Researcher: The target is ferrous iron transport protein A from Clostridium, possibly just one domain of it: MGGIPLTFLNIGEKGIVEIIEGSDTITKRLYEMGINKGSNIEIVKNDFGPLIVSLTGSRIAISKGLAQKILINKR

The starting design is a minibinder of 91 residues: EEEEEEELGVVISARIIANEFGASLSEAEEIRRHIDDILDEAGERLVEERPDVLAVQREEGKFVALFDPDDDIDDVRSALISALEEVLESQ

This is the structural model for those sequences.
């Protein structure tokens, strides 16, 4: 049980955050951005550059290194 | 109580405050959308161009950057300003 890294989703795919693999500080900061267990995330762009995702009310550009630590269940 | 000093960034909150006195509601909304588009593009450029910037969020005129705690906050702010200037010049 776990999830797959957020970076594995393609444009237009959606996921629900299962767990964040990082320090308490990273997890808290992502929570403040709206990324926590149960959050719905949609991939807007996944190419050579940063991962672009959409949440309710915001858009976030995330480095691939950080995005790999966000594990989701594909929906 | 554990308080960990982290290697990861300080949140920089940048707010573009529009002067809404004298502006109609439709003008204010359109200006806000343009600012949001500019912020979105600048944030993408910043994350792409600087490996020490881990994420950038745009939410209703608020710009939040997560960056490496060893970075000079003034240097990150200068990079943000440069990215914004480049986006504005491309308009």
């Amino acid at each position: 049980m776990g999830g797959i890294p957020l970076t594995f989703l393609n444009i237009g795919e959606k996921g629900i955050v299962e767990i964040i693999e990082g320090s308490d500080t990273i997890t808290k900061r992502l929570y403040e951005m709206g990324i926590n267990k149960g959050s719905n995330i949609e991939i807007v762009k996944n190419d050579f550059g940063p991962l672009i995702v959409s949440l309710t009310g915001s858009r976030i550009a995330i480095s691939k290194g950080l995005a790999q630590k966000i594990l989701i269940n594909k929906r | 109580e554990e308080e960990e000093e982290e290697e990861l960034g300080v949140v920089i909150s940048a707010r573009i405050i529009a002067n809404e006195f004298g502006a109609s509601l439709s003008e204010a909304e359109e200006i806000r959308r343009h600012i949001d588009d500019i912020l979105d593009e600048a944030g993408e450029r910043l994350v792409e161009e600087r490996p020490d910037v881990l994420a950038v969020q745009r939410e209703e005129g608020k710009f939040v950057a997560l960056f490496d705690p060893d970075d000079d906050i003034d240097d990150v702010r200068s990079a943000l300003i440069s990215a914004l200037e480049e986006v504005l010049e491309s308009q």

How does it sit?

Modeller: Every structure and outcome here is a prediction, and none rests on a binding measurement. The binder's first strand pairs with a target edge, its L54, V56 and R58 making backbone hydrogen bonds with the target's S63, A61 and R59. Binder helix 2 lies over the target's P50 and I52, while helix 1 and strand 2 meet the target helix bearing I26 and R29.

Researcher: What happens with E4→G and V56→L in the binder?

Modeller: The pair underperforms in silico. In the baseline, our best design so far, E4 has no lasting target contact and V56 pairs with the target's A61. The variant has no reliable placement. Glycine may loosen helix 1, or leucine may suit the strand less than branched valine does.

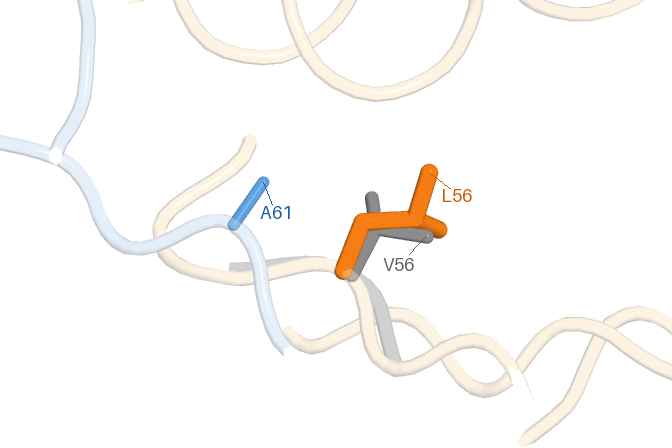
V56→L beside target A61, with the old side chain gray, the new one orange and the target blue. The close-ups each come from a single predicted structure, whose polar contacts are dashed; only those that persist from model to model count as bonds in the text.

Researcher: And E44→Y with Q57→Y?

Modeller: Predicted affinity falls sharply. Binder E44, in helix 2, forms a salt bridge with the target's K45 and rests against its P50 and I52. Binder Q57, in strand 1, hydrogen-bonds to the target's S58 and M33 backbone and nestles against M33 and I60. With the tyrosines, no dependable pose emerges, perhaps because rigid rings cannot reproduce those polar links.

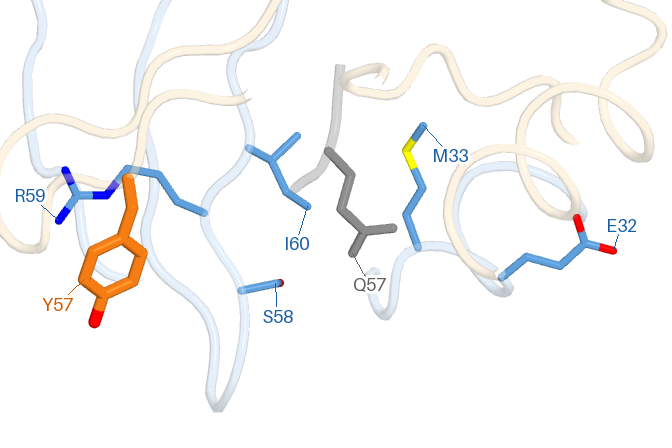
Q57→Y, overlaid on the earlier pose, with target M33, S58 and I60.

Researcher: What about E48→D and L54→I?

Modeller: They are predicted to be harmless but no improvement, so the baseline stays. D48, in helix 2, still lies against the target's P50. I54 keeps the backbone pairing with the target's S63, loses a further hydrogen bond to it and gains contact with the target's L66. Both substitutions preserve the residue's character, which may explain the tolerance.

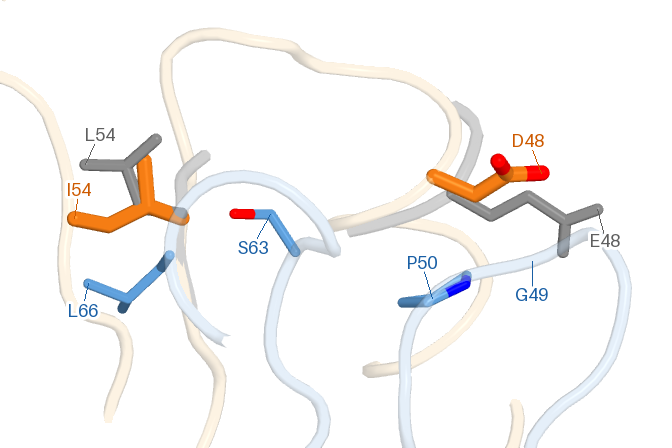
L54→I and E48→D with target P50, S63 and L66.

Researcher: How do V11→E, G43→V and V56→Y fare?

Modeller: This variant is predicted to bind much worse. In the baseline, V11 in helix 1 grazes the target's R29, while G43 in helix 2 grazes the A61 that pairs with binder V56. The variant's position is uncertain. Extra bulk near A61 could hold the strands apart, though the buried or exposed setting of the new charge might matter too.

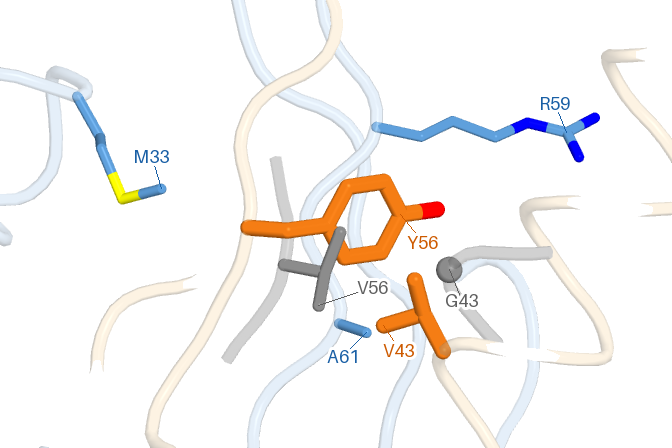
V56→Y and G43→V with target M33, R59 and A61.

Researcher: What do E48→R, Q57→H and L66→Q do?

Modeller: They are predicted to be harmful. R48 keeps touching the target's P50, but H57 retains only the contact with target I60, losing glutamine's hydrogen bonds. Binder residue 66, in strand 2, shifts from the target's R29 to its M33. Binder R58 also loses its backbone pairing, and E59 its contact with target S58, suggesting that this end of the strand peels away.

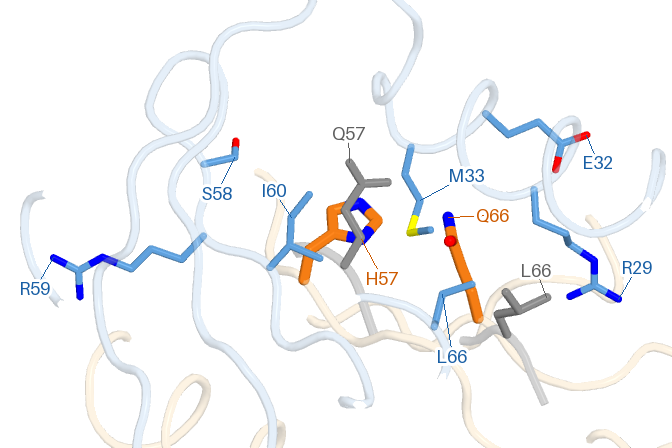
Q57→H and L66→Q with target R29, M33, S58 and I60.

Researcher: Suppose we combine E4→Q, L54→I and Q57→R.

Modeller: Predicted affinity drops steeply, and the binder finds no convincing pose. E4 had no stable target contact, and I54 was tolerated earlier, so suspicion falls on position 57. Long, charged arginine may not fit where glutamine bridges the target's M33 and S58, but the trial does not isolate it.

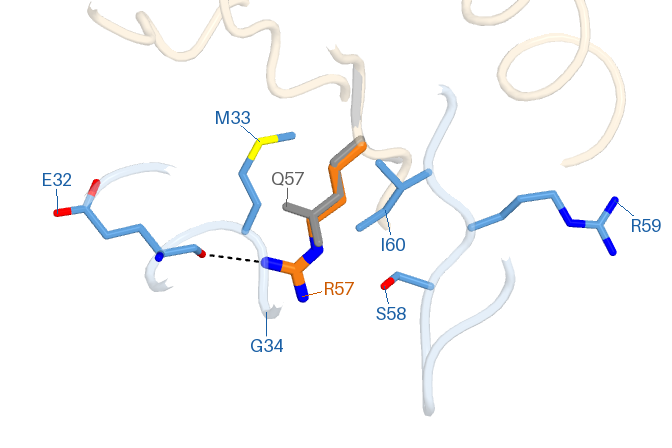
Q57→R with target M33, S58 and I60.

Researcher: What comes of E44→A with R58→L?

Modeller: The design is predicted to bind worse. A44 loses the salt bridge to the target's K45 and only brushes its P50, I52 and A61. L58 keeps the backbone pairing with target R59, and binder D40 now leans on target I52. That new contact apparently cannot make up for what is lost, most visibly glutamate's reach and charge.

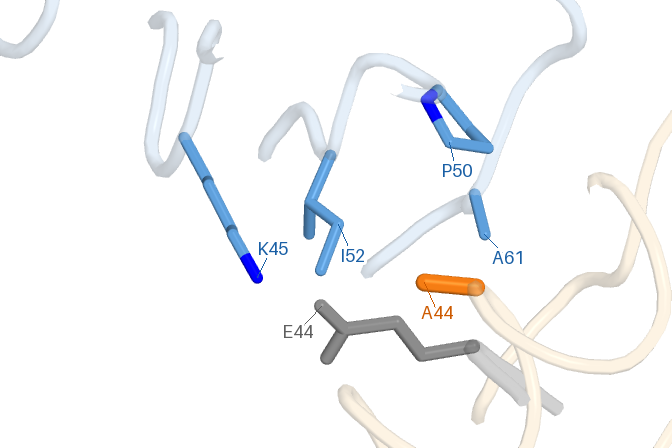
E44→A with target K45, P50, I52 and A61.

Researcher: And Q57→A with E85→R?

Modeller: That underperforms in silico, with no trustworthy pose. E85, in helix 3, has no regular contact with the target. Alanine at 57 cannot supply side-chain hydrogen bonds to the target's M33 and S58, which seems the likelier cause.

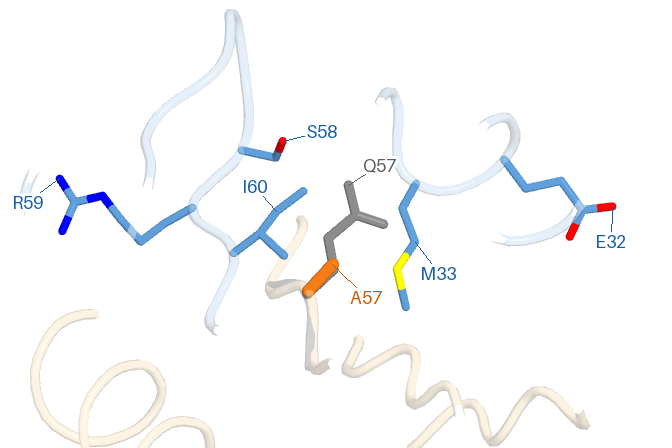
Q57→A with target M33, S58 and I60.

Researcher: How about E44→S and V47→L?

Modeller: They are predicted to be very harmful. In the baseline, V47 in helix 2 fits among the target's P50, A61 and S63, near the binder E44 salt bridge. The variant has no settled placement. Serine removes the charge and leucine may overfill valine's niche, so either could be responsible.

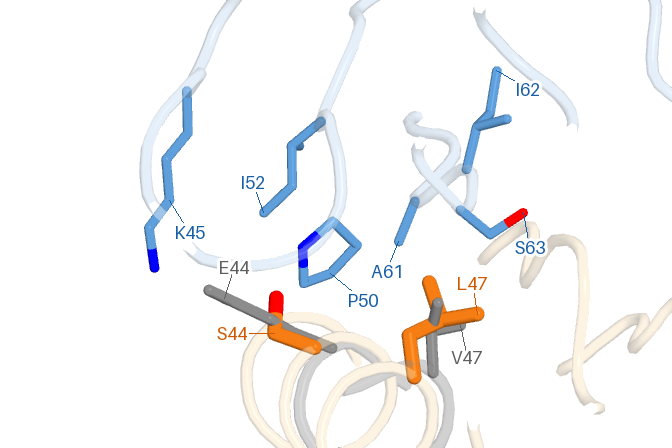
V47→L and E44→S with target K45, P50, A61 and S63.

Researcher: What is the result of A55→S, E59→R and L66→G?

Modeller: Predicted affinity falls a long way. Binder A55, E59 and L66 originally lie against the target's M33, S58 and R29 respectively, and the variant cannot be placed reliably. Serine brings a hydroxyl to a greasy methionine, while glycine removes a side chain and may weaken strand 2. Arginine's share is unknown.

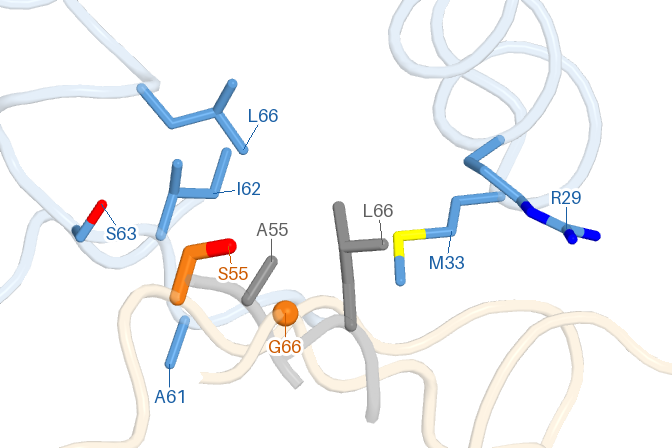
A55→S and L66→G, overlaid on the earlier pose, with target R29 and M33.

Researcher: What about E6→D and D40→K?

Modeller: They underperform badly in silico, leaving no credible pose. E6 in helix 1 has no persistent target contact, but D40 in helix 2 sits just within reach of the target's R59. Lysine there could repel the arginine, and aspartate is a poorer helix former than glutamate.

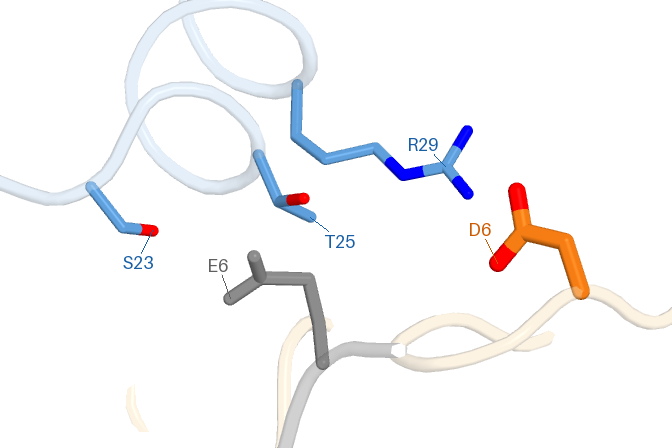
E6→D, overlaid on the earlier pose, with target S23, T25 and R29.

Researcher: And E44→W with L66→E?

Modeller: Binding is predicted to be far worse, and the pose is unresolved. Tryptophan cannot form binder E44's salt bridge with the target's K45. Glutamate at binder position 66 might seem a good partner for the target's R29, but it gives up leucine's nonpolar packing, and no benefit shows in this combination.

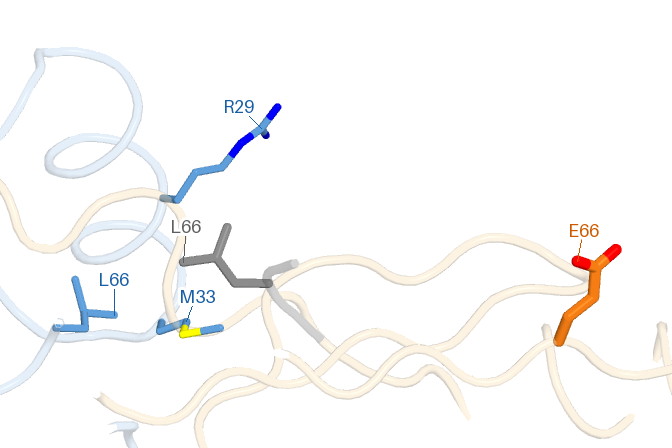
L66→E, overlaid on the earlier pose, with target R29, M33 and L66.

Researcher: How does E59→K with A65→V do?

Modeller: It outperforms the baseline in silico, and both mutations carry forward. K59 rests against the target's S58 just as glutamate did, and position 65 in strand 2 has no steady target contact either way. The contacts do not explain the gain, though valine might stabilize the strand.

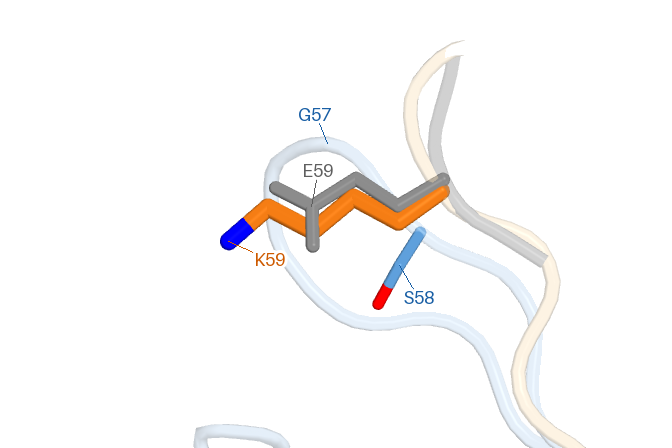
E59→K with target G57 and S58.

Researcher: On that baseline, what do E3→L, E5→Y and E44→Y give?

Modeller: Predicted affinity falls heavily. In helix 1, E3 skims the target's T25 and E5 lies against its R29, while E44 still bridges to its K45. The variant has no clear placement. It removes acidic side chains beside positive target residues, which plausibly costs attraction.

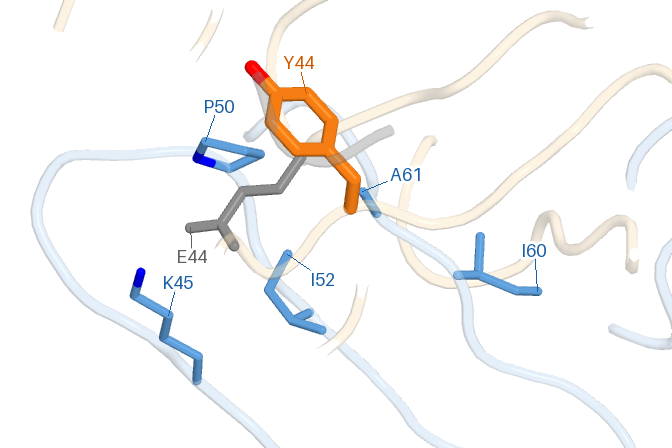
E44→Y, overlaid on the earlier pose, with target K45, P50 and I52.

Researcher: What about E48→S and L66→Q?

Modeller: These are predicted to be harmful. S48 stays against the target's P50. Binder L66 now touches the target's I26 as well as R29, and glutamine abandons both for M33. The same shift appeared in the earlier Q66 trial, suggesting that leucine suits this target helix better.

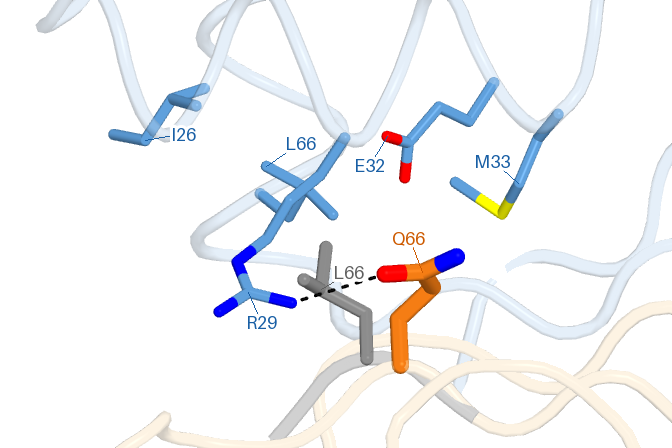
L66→Q with target I26, R29 and M33.

Researcher: And E48→F with V56→A?

Modeller: The pair is predicted to bind much worse, with no reliable pose. Phenylalanine may crowd the target's P50, where binder E48 sits. Alanine could still make the backbone bonds to target A61, but it favors strands less than valine. Both larger and smaller replacements for V56 have now underperformed, always alongside other mutations.

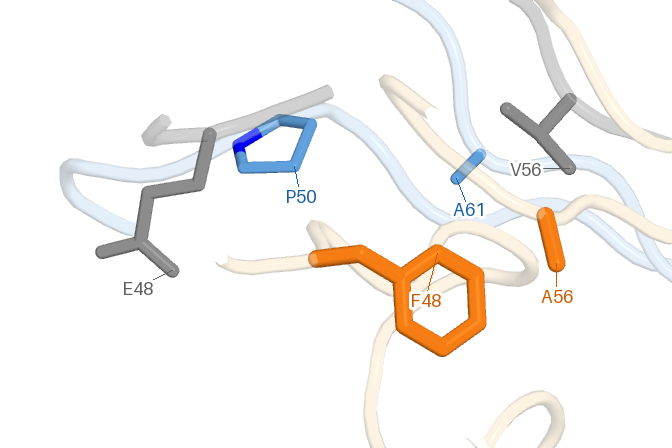
V56→A and E48→F, overlaid on the earlier pose, with target P50 and A61.

Researcher: What happens with E7→Q, E44→F and R58→Q?

Modeller: They underperform severely in silico. In the baseline, E7 in helix 1 grazes the target's R29, and binder R58 pairs with target R59 despite their like charges. The variant has no dependable pose. Any relief of that repulsion is apparently outweighed, perhaps by losing the E44 salt bridge to target K45 again.

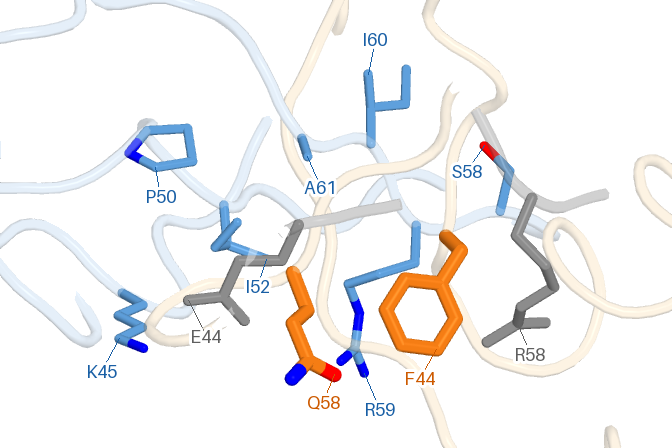
E44→F and R58→Q, overlaid on the earlier pose, with target K45, P50 and R59.

Researcher: How do E2→F and E3→D fare?

Modeller: They are predicted to be helpful and join the baseline. Both helix 1 glutamates only brushed the target's T25. F2 still does, while D3 makes a backbone hydrogen bond to the target's R29. That may steady the start of the helix, though neither mutation is tested alone.

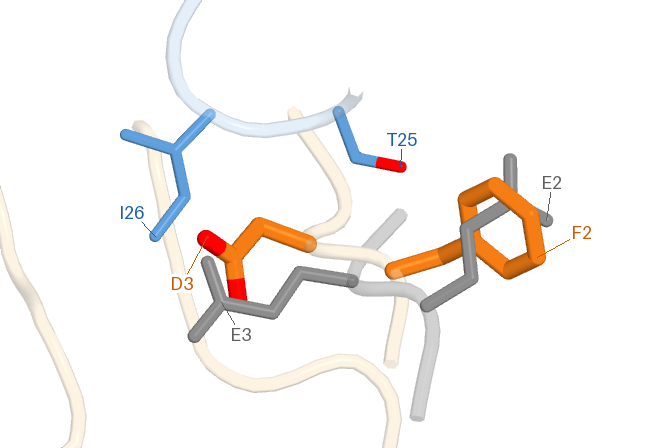
E2→F and E3→D with target T25 and I26, the old binder overlaid on the new pose.

Researcher: And E1→S, E60→G and V64→S?

Modeller: Predicted affinity rises, and all three are kept. S1, at the binder's tip, loses faint contacts with the target's S23 and T25. Loop residue G60 newly grazes target G57, and S64 in strand 2 only brushes the target M33 that valine pressed against. These contacts offer little explanation, although glycine may ease the turn between the strands.

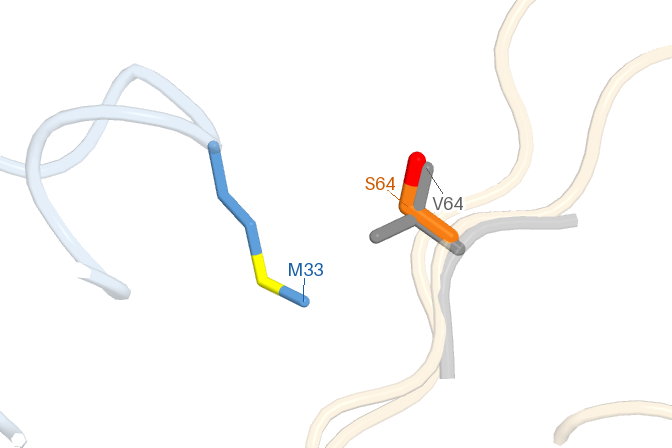
V64→S with target M33.

Researcher: Which design is best overall?

Modeller: That one, which is predicted to bind far better than the start and has a confidently modelled interface: SFDEEEELGVVISARIIANEFGASLSEAEEIRRHIDDILDEAGERLVEERPDVLAVQRKGGKFSVLFDPDDDIDDVRSALISALEEVLESQ

It carries E1→S, E2→F, E3→D, E59→K, E60→G, V64→S and A65→V. The central contacts survive, and binder D40 now forms a salt bridge with the target's R59.

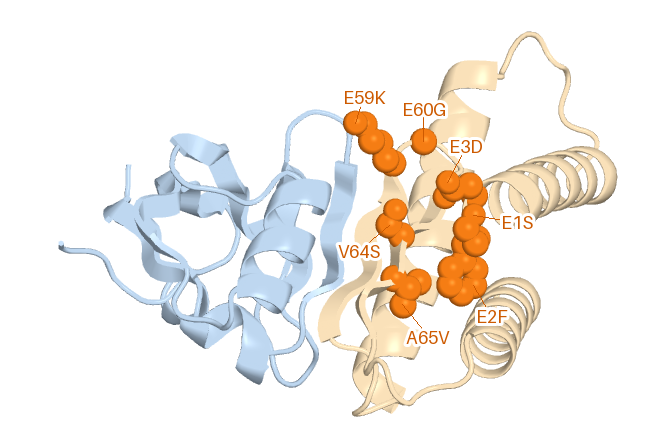
The final complex, target pale blue and binder pale orange, with side chains that differ from the start as orange spheres.

Researcher: So what does this target want?

Modeller: The predictions favor a binder strand whose positions 54, 56 and 58 pair with the target's S63, A61 and R59, with leucine or isoleucine at 54 and valine at 56. They favor acidic D40 and E44 facing the target's R59 and K45, compact V47 and an acidic residue at 48 by its P50, small A55 against its M33, Q57 bonding to its M33 and S58, and leucine at 66 against its R29.

They disfavor aromatic or short replacements for binder E44, swapping out Q57, polar residues or glycine at 66, lysine at 40 and added bulk near the target's A61. Since mutations always come in groups, those individual preferences are inferences. The predicted gains come from the margins, at the binder's N-terminus and around its strand turn, with the core left intact.